The starting design is an antibody Fv modelled against the regulatory protein BlaI from Roseburia. Its heavy chain lies across a largely hydrophobic patch of helices and loops, while its light chain meets the neighbouring strands. All structures and binding effects described here are computed, and none has been measured.

Target sequence: MKNIELSACEEMIMTIIWNNEAELDLAAVMTQTNERYHTAWKPQTVSTFLARAKKKGFLASYQKGRYSYYQPLVSKEEYRKMKLLALLTQFYDNDREAMKKDIMA

Starting design: VH: QVQLQQSGPELVKPGASVKISCKASGYPFLLFAISWVKQRPGEGPEWIGRISPLDDKISSTGKFKDKATLTADKSSNTAYIHLSSLTSEDSAVYFCARVSHKGIFFYWGQGTTLTVSS VL: DIQMTQSPASLSASVGEAVTITCRLSENVGDSLAWYQQKQGKSPQLLVYRADALLEGVPSRFSGSGSGTQFSLKINSLQPEDFGTYYCQHSNSSTATFGGGTKLEIK

Computed backbone of the complex, before any changes:
Amino acid sequence: MKNIELSACEEMIMTIIWNNEAELDLAAVMTQTNERYHTAWKPQTVSTFLARAKKKGFLASYQKGRYSYYQPLVSKEEYRKMKLLALLTQFYDNDREAMKKDIMA
Amino acid sequence: QVQLQQSGPELVKPGASVKISCKASGYPFLLFAISWVKQRPGEGPEWIGRISPLDDKISSTGKFKDKATLTADKSSNTAYIHLSSLTSEDSAVYFCARVSHKGIFFYWGQGTTLTVSS
Amino acid sequence: DIQMTQSPASLSASVGEAVTITCRLSENVGDSLAWYQQKQGKSPQLLVYRADALLEGVPSRFSGSGSGTQFSLKINSLQPEDFGTYYCQHSNSSTATFGGGTKLEIK
Repeated sequence: MKNIELSACEEMIMTIIWNNEAELDLAAVMTQTNERYHTAWKPQTVSTFLARAKKKGFLASYQKGRYSYYQPLVSKEEYRKMKLLALLTQFYDNDREAMKKDIMA
Repeated sequence: QVQLQQSGPELVKPGASVKISCKASGYPFLLFAISWVKQRPGEGPEWIGRISPLDDKISSTGKFKDKATLTADKSSNTAYIHLSSLTSEDSAVYFCARVSHKGIFFYWGQGTTLTVSS
Repeated sequence: DIQMTQSPASLSASVGEAVTITCRLSENVGDSLAWYQQKQGKSPQLLVYRADALLEGVPSRFSGSGSGTQFSLKINSLQPEDFGTYYCQHSNSSTATFGGGTKLEIK
């Protein structure tokens, strides 16, 4: 149960990775996360969140030369669909019209 | 951590049917497709098909269309392959695998040996 | 249907040698090619994806290269644990295809 979902910090990291055309190394992930979310995370902190996302199967790392890069294993679109379905189930009792009404209000 | 745990070995007679399970854990089952792969002794892996639990969409080769039925049970995070009208040609190890959105097999079950003999 | 041809079908080599395994495809797949290692009685394990991306934890003596219709997996300085069977694999939106395999035996 608790190892199935991304944490808020892990979602921040994944959002940076999903929003980039090029695959990023650790330094780039750190820099862009700190800039976008106004944090001051250090490399070890970012490495920990990346490791957790990898352990949960959302992310893989690979090497080209001396550098490691990160690749998502699920698309942003697939992830957002799952999140929407979770909200629909948990808070709307599968009433799509109620959810649609809230979004359009 | 991602795990795919398959059901145990099966010994069955020709003409019977069998259902092999693949229980997923350590990730959101809905987000990732499960593929099934057949491997006979001394042969390479042969892709049977894939099911996406998100929308229950199934993709498979024509060779297995009348042999294998893929299902997913979202309440138990378990994918299944049902094999029917078994012959000795169906004797193989069957693997489930979790497939990335780019079609890469990052995580594999341990395999299930199916033996069809009279 | 994509046809995939691995060569050689089998290969013997000594510890410390370098070997190269090739995979040819009947159509251009860009860099969409992965390599797996399978030990006897075990499931395949991913080594390289996207032609040259070495999965974390895989020894650096493994490297992938190629694009389009021809790809190679190279193993530098073979170790005893490297024997087994190697498969290339490609997926498109509808199907996945594996090569026929290359069996690597240690002399």

Binder residues carry H: or L: for the heavy or light chain and are numbered sequentially along each; target residues have no prefix. H:L31 nestles among F58, V74, Y79 and M82, while H:F32, H:S100, H:H101 and H:F106 gather around L73. L:Y49 rests on Y62 and Q71, and L:R50, L:D52 and L:E56 form salt bridges with E23, K64 and K54, respectively. Each variant is compared with the parent sequence, the best design so far, and its swaps are kept only if it does better.

With H:S100A, H:Y107F and L:R50E, predicted binding is greatly reduced. No reliable pose emerges, so the new contacts are unknown. In the parent, L:R50 pairs with E23 and hydrogen-bonds to Y62 and Q71. Glutamate would plausibly repel E23, although the two lost heavy-chain hydroxyls may also matter.

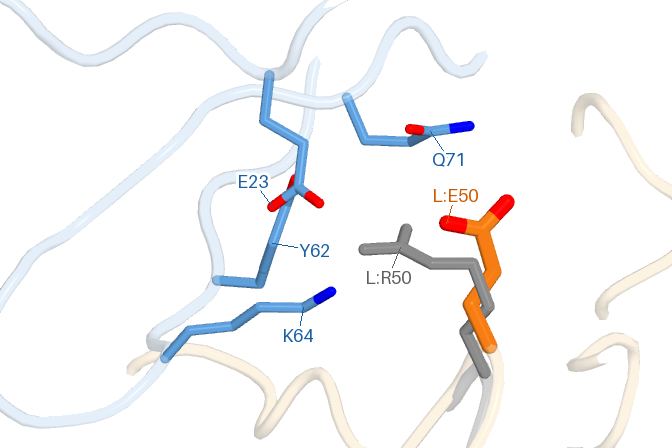
L:R50E is shown with E23, Y62, K64 and Q71, the old side chain in gray, the new in orange and target residues in blue. In every panel, a dashed line is a polar contact in that particular model; the text goes by what most predictions agree on, which may be fewer bonds.

Combining H:P28N with H:F106S also sharply reduces predicted binding and leaves the placement uncertain. The proline ordinarily lies against I4 and F58, and the phenylalanine against A60 and L73. Small polar replacements probably cover these nonpolar surfaces poorly.

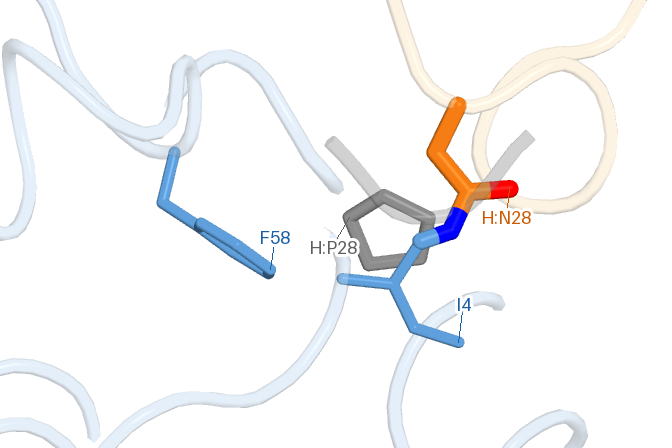
H:P28N is shown with I4 and F58.

Under H:Y27D, H:P28M and L:R50L, the modelled interface deteriorates. H:D27 gains a salt bridge to K55, but H:M28 leaves I4 and F58, and L:L50 cannot reproduce the arginine's salt bridge or hydrogen bonds. The new ion pair apparently fails to repay these losses.

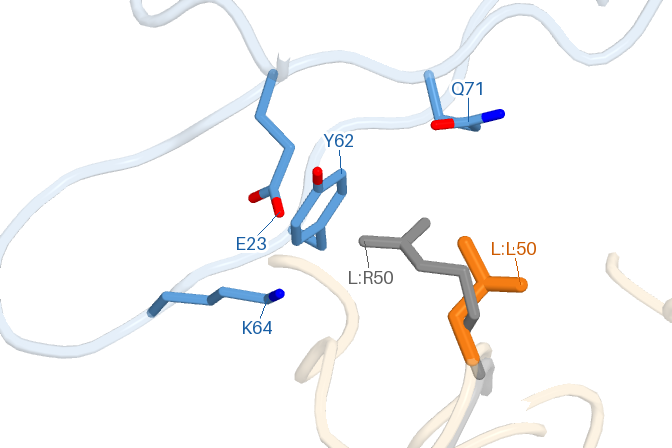
L:R50L is shown with E23, Y62, K64 and Q71.

A variant bearing H:P28T, H:L31W and H:F106T has far weaker predicted binding and no dependable pose. Tryptophan may crowd the niche that H:L31 occupies, while threonine offers A60 and L73 less surface than the ring of H:F106. The individual effects cannot be separated.

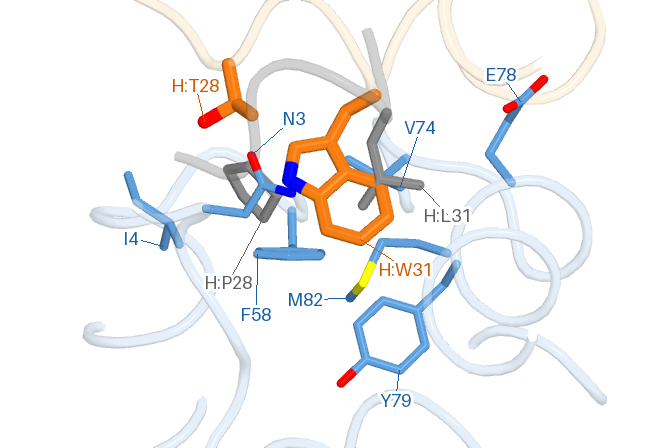
H:L31W and H:P28T are shown with N3, I4, F58, V74, E78, Y79 and M82.

With H:L54M and L:D52W, the modelled interface improves. Where leucine meets only K81, the longer, flexible methionine extends along the helix to M82 and L85 as well. L:W52 trades the K64 salt bridge for packing against Y62. Broader nonpolar contact may explain the gain, and both swaps enter the parent sequence.

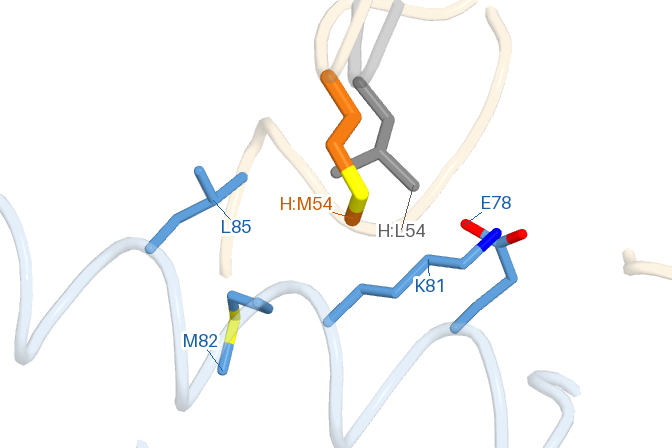
H:L54M is shown with E78, K81, M82 and L85.

Introducing H:M54D and H:H101W greatly reduces predicted binding, and the complex has no trustworthy arrangement. Aspartate would bring charge to the hydrophobic M82 and L85. Tryptophan may be too bulky where H:H101 hydrogen-bonds to the backbone of L73 and V74.

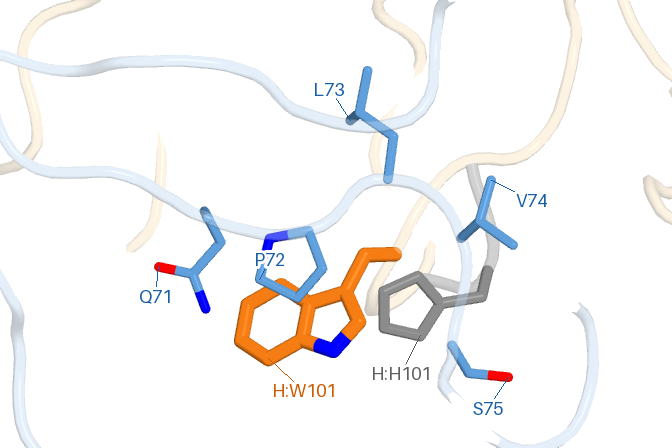
H:H101W is shown with Q71, P72, L73, V74 and S75.

When H:Y27H, H:F106R and L:L55F are combined, the modelled interface deteriorates severely, leaving no clear pose. H:Y27 and L:L55 only graze the target in the parent, so suspicion falls on the charged arginine replacing the ring against A60 and L73.

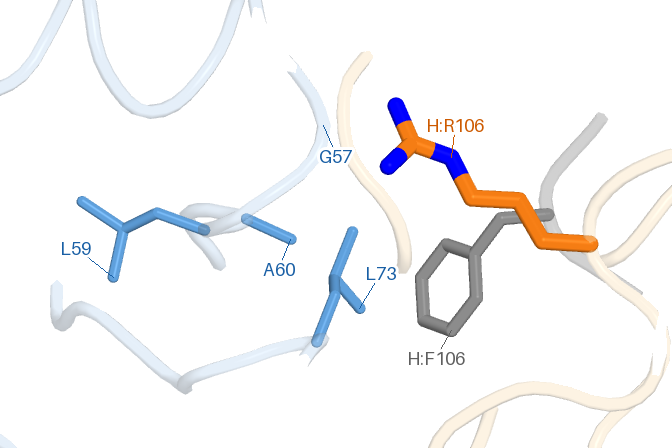
H:F106R is shown with G57, L59, A60 and L73.

The pair H:P28V and L:L54I improves predicted binding and is carried forward. Proline at this stage touches F58 and M82; valine keeps F58 and reaches I4 and E5 instead. Elsewhere, H:H101 picks up P72. L:I54 remains as peripheral as the leucine it replaces, making the compact, nonpolar valine the likelier contributor, though it is not tested alone.

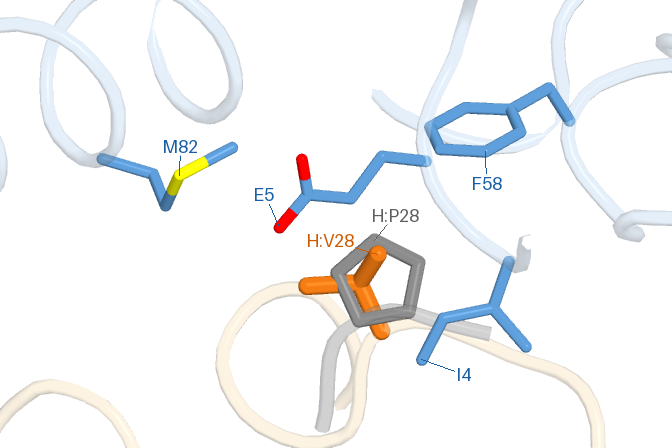
H:P28V is shown with I4, E5, F58 and M82.

After H:H101Y and L:R50Y, predicted binding is reduced. H:Y101 retains the bond between its own backbone and that of L73, but lacks histidine's additional hydrogen bonds to the L73 and V74 backbone. L:Y50 bonds to Q71 while giving up the E23 salt bridge. Neither tyrosine seems to replace the polar chemistry removed.

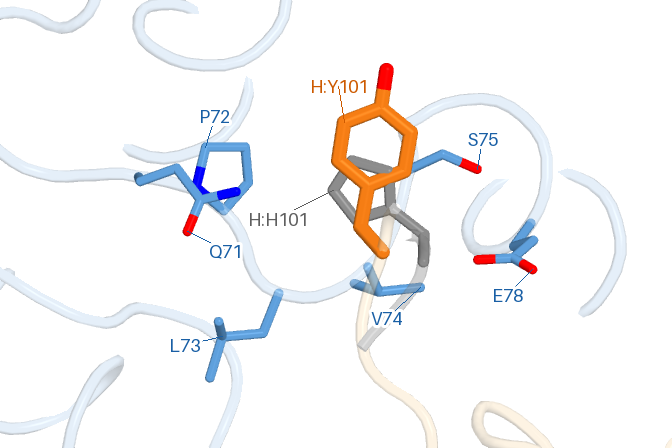
H:H101Y is shown with Q71, P72, L73, V74, S75 and E78.

Together, H:L30I, H:S100I and L:Y49Q greatly reduce predicted binding, with no convincing placement of the Fv. H:L30 has no consistent contact to lose. More plausibly, branched isoleucine crowds the serine's place beside L73, or glutamine cannot match the aromatic packing of L:Y49 on Y62 and Q71.

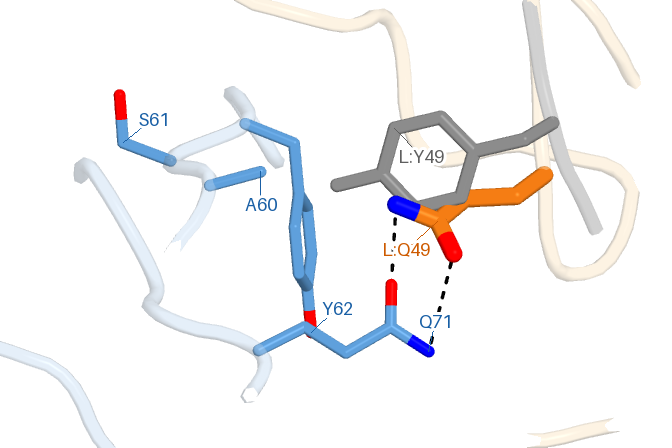
L:Y49Q is shown with A60, S61, Y62 and Q71.

With L:A53Y and L:I54Q, the modelled interface deteriorates markedly. The tyrosine keeps alanine's contact with Y62 and adds a hydrogen bond to E23, while the glutamine stays marginal. These local contacts do not explain the result. Across the interface, H:L31 loses V74, and H:H101 loses P72 and a bond to L73, suggesting that the Fv shifts.

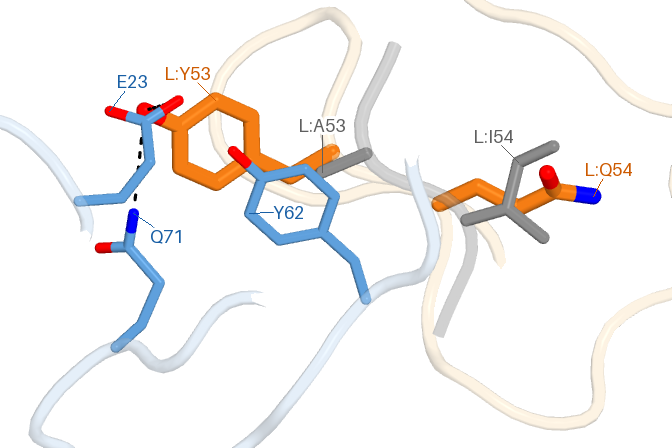
L:A53Y and L:I54Q are shown with E23, Y62 and Q71.

The swaps H:L31M, H:F32G and L:A53L leave predicted binding much reduced. Methionine preserves the partners of H:L31, but glycine abandons the packing on L73 and V74 and may loosen its loop. L:L53 still meets Y62 while the adjacent L:W52 no longer does, hinting at competition for space.

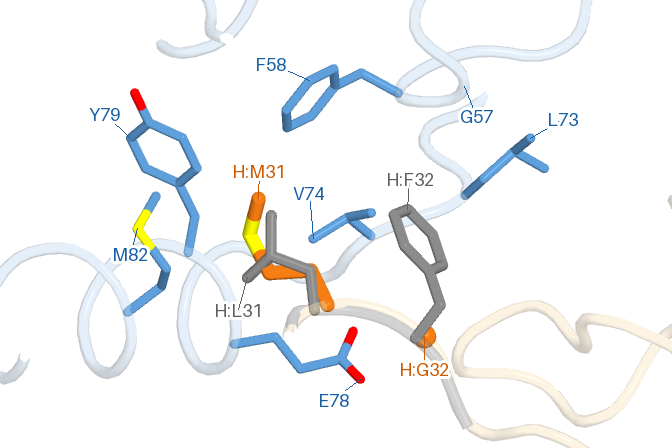
H:L31M and H:F32G are shown with G57, F58, L73, V74, E78, Y79 and M82.

For H:L30I, H:F32N and H:S100D, predicted binding is improved, and all three join the parent sequence. H:I30 gains a contact with M82, H:N32 exchanges aromatic packing for a hydrogen bond to the L73 backbone, and H:D100 stays against L73. H:Y107 also settles onto L73, while H:H101 loses its bonds there. Asparagine's amide may take over the job of satisfying that backbone, though the credit cannot be divided.

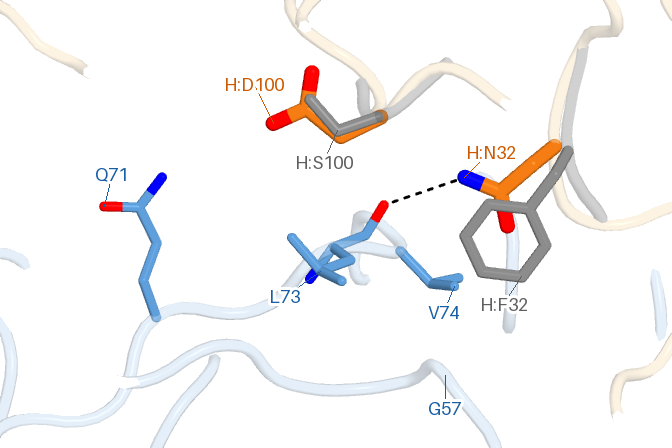
H:F32N and H:S100D are shown with G57, Q71, L73 and V74.

Adding H:N32L and L:A53I makes the modelled interface deteriorate sharply. Leucine touches V74 but forfeits asparagine's hydrogen bond, although H:H101 regains a backbone bond to L73. L:I53 stays on Y62 as L:Y49 loses it. The missing amide, crowding near Y62, or both could be responsible.

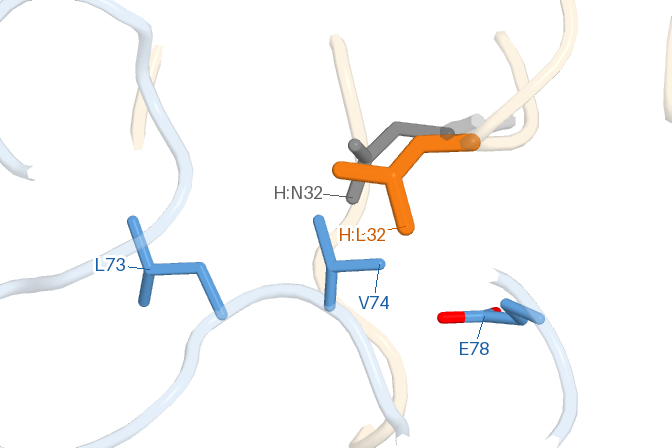
H:N32L is shown with L73, V74 and E78.

With H:F106Y and L:L55F, predicted binding falls steeply. H:Y106 keeps L73 but loses A60, which the enlarged L:F55 now contacts, and H:Y107 slips off L73. The added hydroxyl and ring may overfill the space where the two chains meet the target.

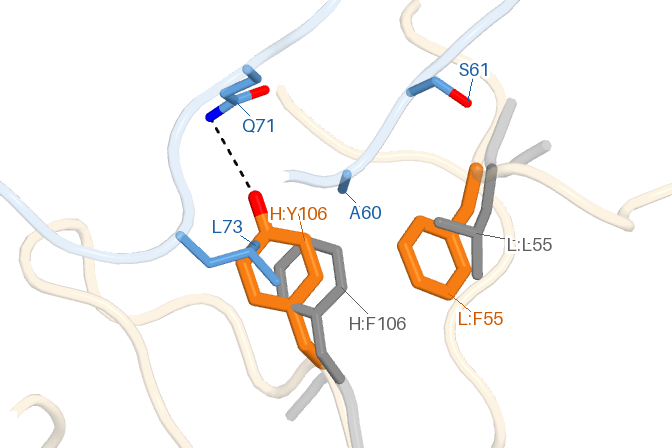
H:F106Y and L:L55F are shown with A60, S61, Q71 and L73.

In the variant carrying H:L31F and H:Y107D, predicted binding is greatly reduced. Phenylalanine retains leucine's partners and adds E78, but H:D107 gives up L73 and finds no stable replacement. H:V28 also loses E5, and H:M54 loses L85. Uncovering L73 may be costly, and the larger H:F31 may displace its neighbours.

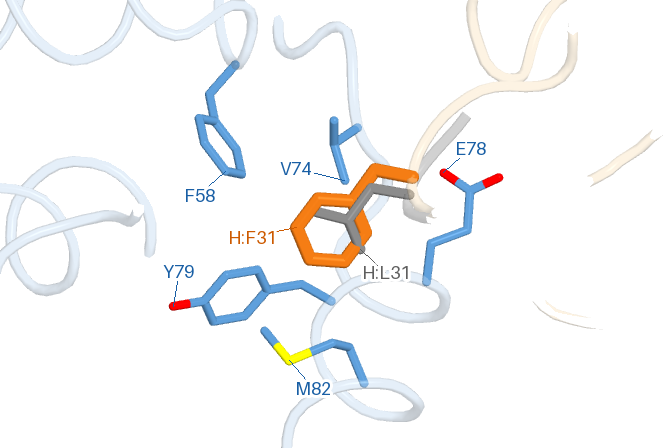
H:L31F is shown with F58, V74, E78, Y79 and M82.

The best design overall carries H:P28V, H:L30I, H:F32N, H:L54M, H:S100D, L:D52W and L:L54I. Its interface is confidently modelled, and its predicted binding is greatly improved over the start.

Final design: VH: QVQLQQSGPELVKPGASVKISCKASGYVFILNAISWVKQRPGEGPEWIGRISPMDDKISSTGKFKDKATLTADKSSNTAYIHLSSLTSEDSAVYFCARVDHKGIFFYWGQGTTLTVSS VL: DIQMTQSPASLSASVGEAVTITCRLSENVGDSLAWYQQKQGKSPQLLVYRAWAILEGVPSRFSGSGSGTQFSLKINSLQPEDFGTYYCQHSNSSTATFGGGTKLEIK

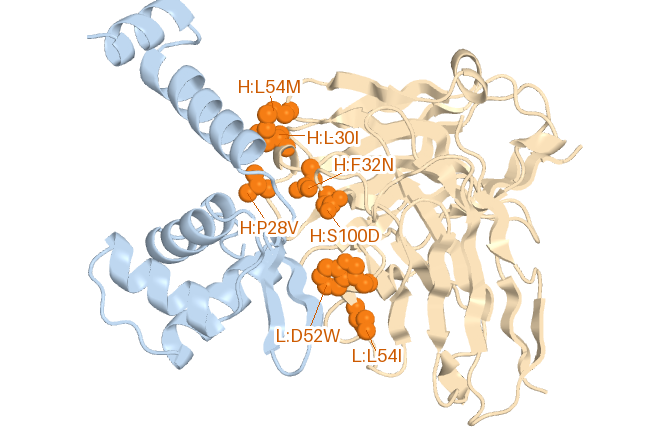
The final complex is shown with the target in pale blue, the binder in pale orange and side chains that differ from the start as orange spheres.

Against this target, the predictions favor aliphatic or methionine side chains over the hydrophobic patch: H:V28 by I4 and E5, H:I30 on M82, H:L31 among F58, V74, Y79 and M82, and H:M54 along K81, M82 and L85. They favor the rings of H:F106 and H:Y107 against L73, with H:D100 alongside, H:H101 on S75, and polar H:N32 and H:R98 bonding to the backbone of L73 and G57, respectively. On the light chain, they favor aromatic L:Y49 and L:W52 with a small L:A53 around Y62, flanked by positive L:R50 for E23 and negative L:E56 for K54.

Because the swaps come in groups, the cautions are inferences: avoid replacing H:F106, removing the positive charge of L:R50, enlarging L:A53, or putting larger rings at H:L31 and H:H101. Every variant with one of these changes is predicted to bind less well, even when it gains a contact.